# Designing a minibinder against nitrilotriacetate monooxygenase component B

A lysine lying beside serine-rich loops was the landmark of this site, with a hydrophobic patch and several arginines nearby. It belonged to our target, nitrilotriacetate monooxygenase component B from Leucobacter.

The target sequence: MSPDTATHATSPATPGVAPDAAAPAAAHTLPFDDRSYRDVMGSFASGVTVITTQGLDGPVGFTCQSFYSVSIDPPLVSFSIARTSRSLSAVRAHGRVVVNFLSAQQQHLSGQFARSGTDKWQGVEWTPSVSNGVPTLEGVTGWVAGDIEREIEAGDHLIFLVRVSGISTDPDRAPLLFYRGAYRELEYMI

The starting binder, 64 residues with three helices: MTEEERRSQELYEKLEEAKEALERGNKDVSEETRNALEELLNADDSEAYMLKTLAENVLRQLRR

Computed backbone of the complex, before any changes:
Amino acid sequence: MSPDTATHATSPATPGVAPDAAAPAAAHTLPFDDRSYRDVMGSFASGVTVITTQGLDGPVGFTCQSFYSVSIDPPLVSFSIARTSRSLSAVRAHGRVVVNFLSAQQQHLSGQFARSGTDKWQGVEWTPSVSNGVPTLEGVTGWVAGDIEREIEAGDHLIFLVRVSGISTDPDRAPLLFYRGAYRELEYMI
Amino acid sequence: MTEEERRSQELYEKLEEAKEALERGNKDVSEETRNALEELLNADDSEAYMLKTLAENVLRQLRR
């Protein structure tokens, strides 16, 4: 049975069961607010991913900046997802994902998969992963496929460790980057 | 398409318009567009972190 947001060890004291309460007291005493926190986090340049899986009613995906390589032996990667994400139940229930690394030409997919409450899959070209059958997006710089190995509670998010079972790369495609609230592209330095 | 889906799509279209305007050096966007960006920032959508960060940056640049 996969872990859920409700229980630690056994029966969780899950934040998601009760109505949203006031912010934690610690958040009120910090020397920074959410906006300044996001500004600082934006100083760390990243690639952009779309995490894909399979839901009861078709493919599921969401834009994710929190991808990280964790381990080579065993091959592990991680990503985080908000406890309130509409994609969380599908990730937990299916237990297999693909991490799609967006290319420079895929800025529109980054936006499209970040828009909850819309048809995120309208016009999207994808094929089932040869590794685990999960949707793999066309045109990416590479992808990682694997099984959810562990779920870790991390404040208002969950961190998922993924046991990698398949990988692919297209070295001819340049990455989509995000830095200080804007999409960026690589530039040659001569 | 539901009313909420239509509104959500409209907000993201306004974000794209503002972003494209800034890329052309044009800060003269409508009050409706500015208000749509503010609405997007306040939306309860936990998957939209990057879009909210983009919207914050766009609004900051529009203020000069």

That lysine was K120. A binder loop lay against it, while the binder's first helix ran past target R115 and its third crossed target F178. Every structure and binding effect here was a model prediction, and experiments might tell a different story. Each design was made from the best one so far, which I call the parent.

1. We began on the third helix, with E56K and R60K. E56 had formed a salt bridge with target R38 while sitting close to D39, and R60 had paired with D39 while sitting close to R35. When these swaps were introduced, the predicted complex was about as tight as before. K56 took over the bridge to target D39, and K60 made no lasting contact. Attractions and repulsions were removed together and may have cancelled out. The parent stayed.

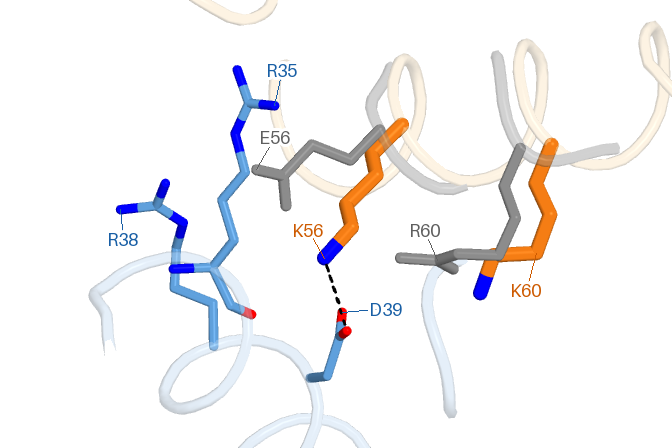
E56K and R60K near target R35, R38 and D39, with old side chains in gray, new ones in orange and target residues in blue. Dashes in these pictures mark polar contacts in a single prediction; the description keeps to bonds found in a majority of the models.

2. Next came T33V and E47D. T33, on the second helix, had no steady partner, whereas the loop residue E47 lay against target F62, hydrogen-bonded to S85, S87, S116 and the backbone of R86 and S87, and paired with K120. After these swaps, the complex was expected to form less readily, so the parent stood. D47 kept only the bonds to target S85 and S116. Aspartate is one carbon shorter and probably fell short of the rest, though this design did not separate the two swaps.

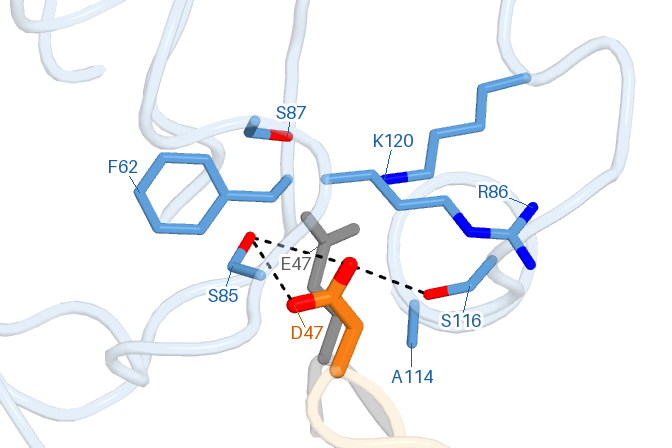
E47D among target F62, S85, R86, S87, S116 and K120.

3. Y12D replaced a first-helix tyrosine that rested against target R115. With it introduced, the computed affinity held roughly steady. D12 still touched R115 and added a salt bridge to it, while binder K19 lost its hydrogen bond to target Q107. A charge pair apparently served about as well as an aromatic ring against this arginine, and the swap was not kept.

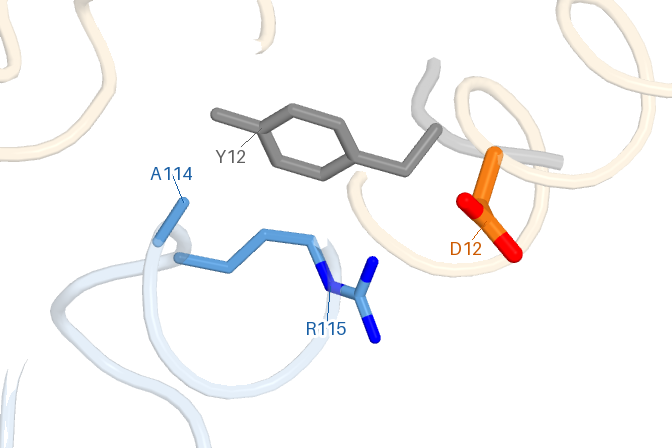
Y12D beside target A114 and R115.

4. S8Q and A48V enlarged two small residues. S8, on the first helix, had grazed target S116 and T118, and A48, in the loop, had grazed target A114. With both engineered in, the binder was predicted to be a far looser partner. It could not be placed reliably on the target, so I have no new contacts to describe. Perhaps one or both positions lacked room for a larger side chain. Both swaps were dropped.

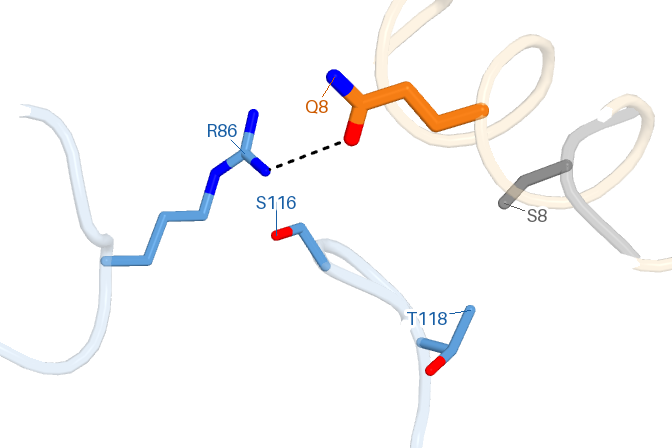
S8Q near target R86, S116 and T118.

5. M50I changed a third-helix methionine that nestled against target V48, Q65 and F178. The predicted affinity improved. I50 kept those neighbours and also reached target T63 and Y183, which suggested that a branched, less flexible side chain filled this largely hydrophobic patch more snugly. This design became the parent.

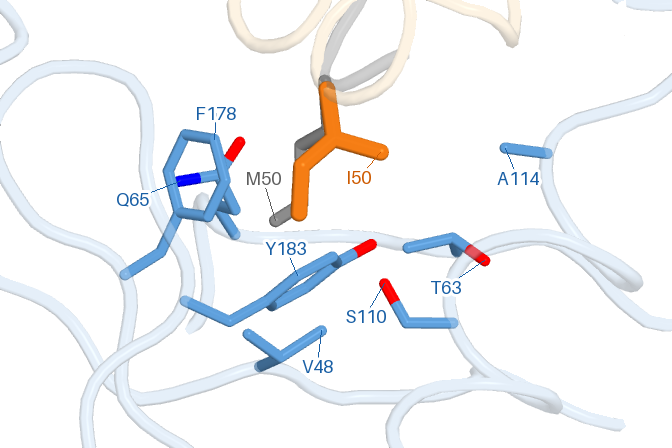
M50I among target V48, T63, Q65, F178 and Y183.

6. Then came Q9N and T53D. Q9, on the first helix, had hydrogen-bonded to target R115, and T53, on the third, had leaned on target F178. Carrying both swaps, the binder was predicted to attach far more firmly. N9 kept its bond, D53 stayed against F178 and gained a salt bridge to target R38, and binder E5 picked up a hydrogen bond to the backbone of target D119. The new charge pair was a plausible cause, but neither swap was tried alone. Both went into the parent.

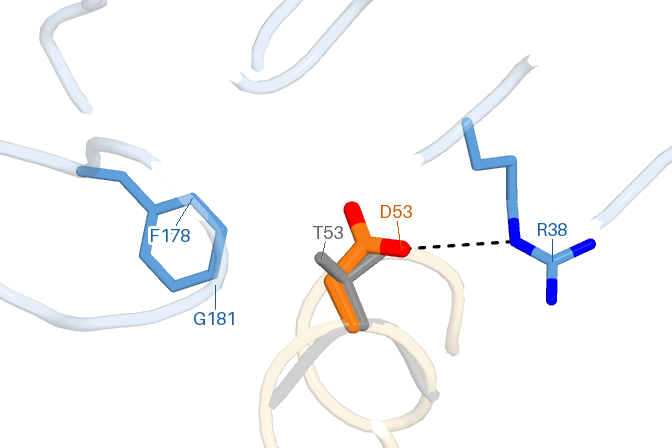
T53D beside target R38, F178 and G181.

7. E47D returned, this time by itself, at the glutamate that reached target F62, K120 and the serine-rich loops. When it was introduced, the modelled complex was far weaker. D47 held on to target S85, S116 and even K120, but lost the packing against F62 and S85 and the bonds to R86 and S87. So a negative charge alone seemed insufficient, and the pocket probably needed the reach of glutamate. The parent kept E47.

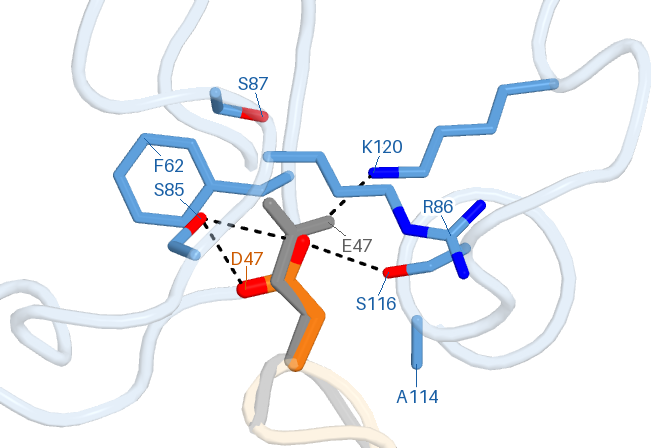
E47D with target F62, S85, R86, S87, S116 and K120.

8. E4R and E5R reversed two charges at the start of the first helix. In the parent, E4 paired with target R86, while E5 touched target T118 and bonded to the D119 backbone. After these swaps, the complex was expected to form far less readily. R4 found no stable partner, R5 moved to target G117, and binder N9 lost its bond to target R115. Positive charges near target R86 may have pushed the helix out of place. Neither swap was kept.

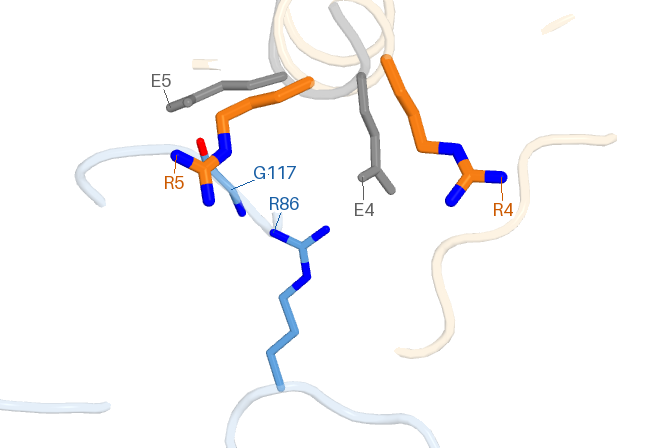
E4R and E5R near target R86 and G117, with the old binder overlaid on the new pose.

9. E4K changed only the glutamate that paired with target R86. With it introduced, the predicted affinity fell sharply. K4 made no lasting contact, and its neighbour E5 let go of target T118 and D119. Reversing this one charge was therefore enough for a large predicted loss, probably because the acid helped to tether that end of the helix. The parent was unchanged.

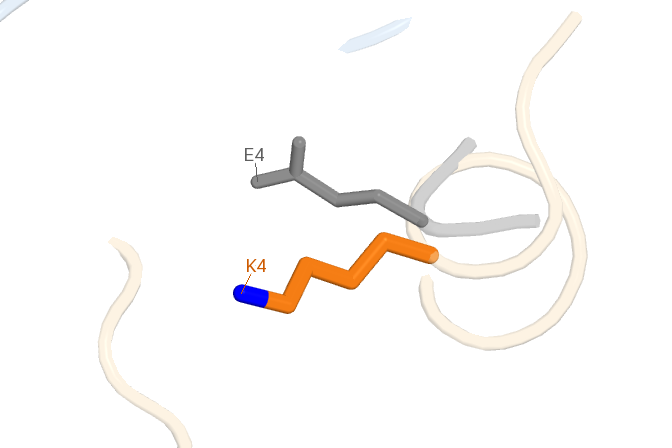
E4K, with the old binder overlaid on the new pose and no target residue near enough to draw.

10. L54K put a lysine where a third-helix leucine had lain against target F178 and Y183. With this swap engineered in, the target was predicted to find the binder a much looser partner. K54 still touched both rings, but binder E4 lost target R86 to a shifted E5. The local contacts did not explain the loss, though burying a charge on an aromatic surface may have been costly. Leucine stayed.

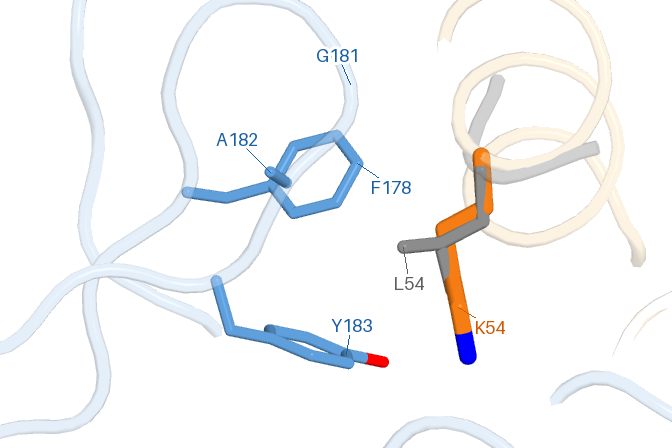
L54K beside target F178, G181, A182 and Y183.

11. L41I and E56Q both lay near target R35. L41, on the second helix, had rested against it, while E56 now only brushed target R35 and R38. In terms of predicted affinity, this design was an improvement. I41 made only glancing contact, but Q56 settled against R35 and hydrogen-bonded to target D39. Binder E38 also paired with target R35, Y49 reached target H157, and L51 reached target G111. A neutral amide may have suited this patch of mixed charges, though the credit could not be divided. The pair was carried forward.

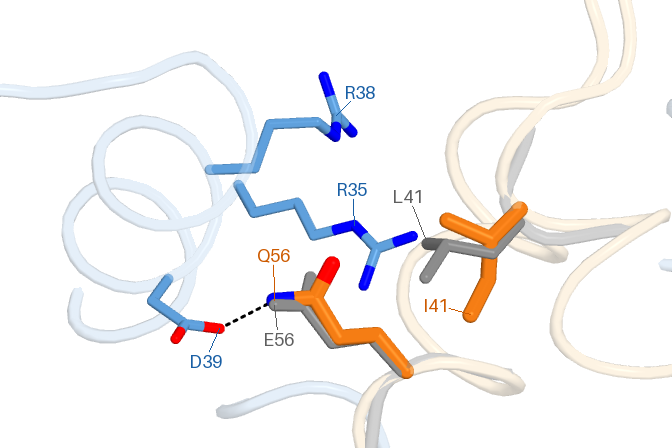
E56Q and L41I near target R35, R38 and D39.

12. E5Y and Y49F came next. E5 had contacted target T118 and the D119 backbone, and Y49, on the third helix, had lain against target R38 and H157. Carrying these swaps, the binder was expected to attach far less firmly. Y5 sat against target G117, F49 kept only H157, and binder D45 and E47 each lost a hydrogen bond to target S116. Either swap might have disturbed the seating of that binder loop. The parent stood.

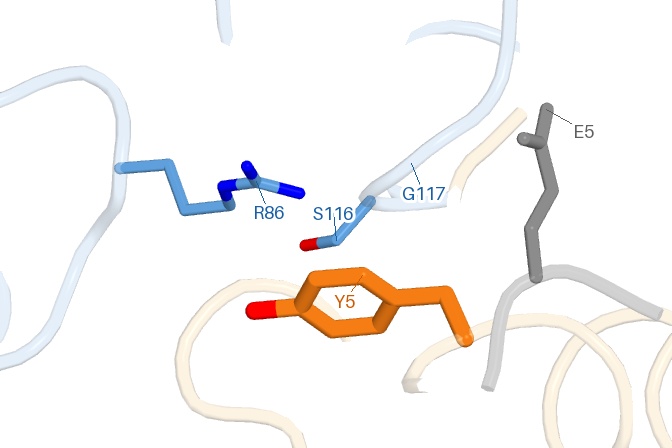
E5Y near target R86, S116 and G117, with the old binder overlaid on the new pose.

13. I41Y and Q56R replaced an isoleucine that skimmed target R35 and a glutamine that touched R35 and bonded to D39. When they were introduced, the predicted complex was weaker. Y41 added little contact. R56 formed a salt bridge with target D39 but brought its charge close to target R35, which lost its pairing with binder E38. That repulsion may have outweighed the new bridge, although the bulky tyrosine could also have contributed. Both were set aside.

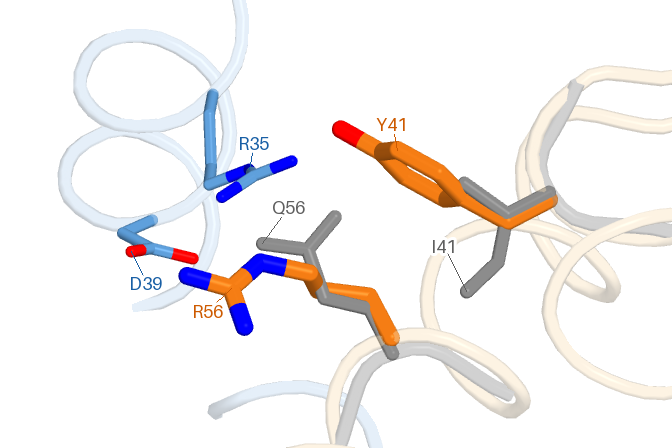
Q56R and I41Y beside target R35 and D39.

14. K19I and E38L made two charged positions hydrophobic. K19, on the first helix, had hydrogen-bonded to target Q107, and E38, on the second, had paired with target R35. After these swaps, the complex was expected to form about as readily. Neither new residue engaged the target, and binder Q56 lost its bond to target D39. These polar contacts were probably worth little, as is common where water competes for them. The parent remained.

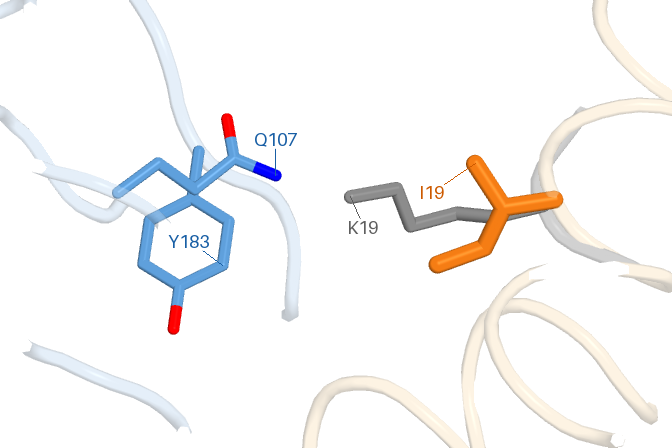
K19I near target Q107 and Y183.

15. E38K reversed the charge of the same glutamate that paired with target R35. With it introduced, the computed affinity stayed about level. K38 had no steady partner, and the bond from binder Q56 to target D39 again disappeared. Since leucine and lysine were both tolerated here, this salt bridge appeared dispensable. The swap was not carried forward.

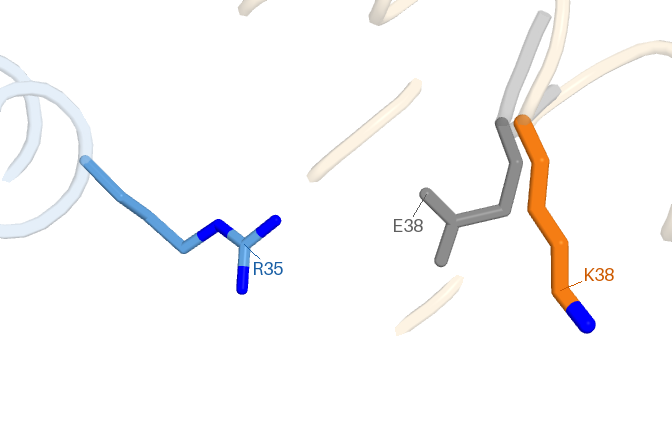
E38K near target R35.

16. Y49L and L54I reshaped two residues on the third helix. Y49 had touched target R38 and H157, and L54 had touched target Y183. With both engineered in, the binder was predicted to be a far looser partner. L49 kept R38 but lost H157, I54 touched both F178 and Y183, and binder E4 again lost target R86 to a shifted E5. Altered packing may have tilted the binder, but neither swap could be singled out, and neither was kept.

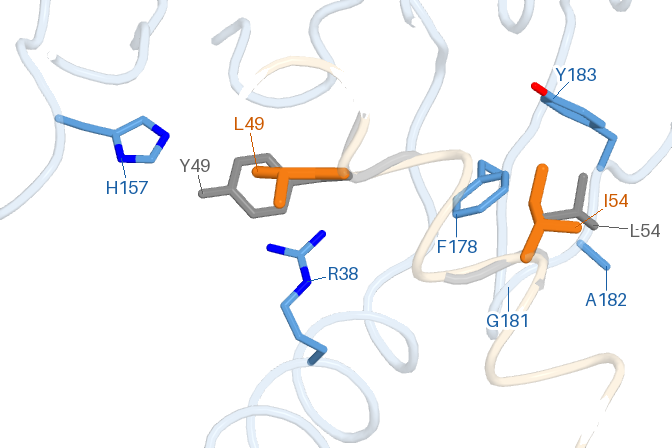
Y49L and L54I among target R38, H157, F178 and Y183.

The best design overall was therefore number 11, which carried Q9N, L41I, M50I, T53D and E56Q. It was predicted to bind far better than the start, with a confidently modelled interface.

Its sequence: MTEEERRSNELYEKLEEAKEALERGNKDVSEETRNALEELINADDSEAYILKDLAQNVLRQLRR

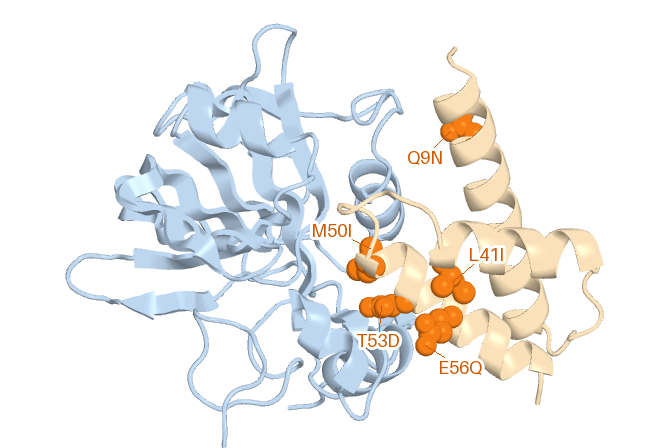
The final complex, with the target in pale blue, the binder in pale orange and the side chains that differ from the start as orange spheres.

So what did this target want from a binder? The predictions favored a full-length glutamate at binder position 47, reaching target K120 and the serine-rich loops, and an acid at position 4, facing target R86. On the patch around target F178 and Y183, they favored isoleucine at 50 and leucine at 54. Paired swaps gave less direct support for aspartate at 53 beside target R38, neutral glutamine at 56 between target R35 and D39, glutamate at 5, tyrosine at 49, and small residues at 8 and 48. Binder positions 12, 19 and 38 tolerated the changes tried. Above all, the predictions argued against shortening E47 or putting a positive charge at position 4 or 54.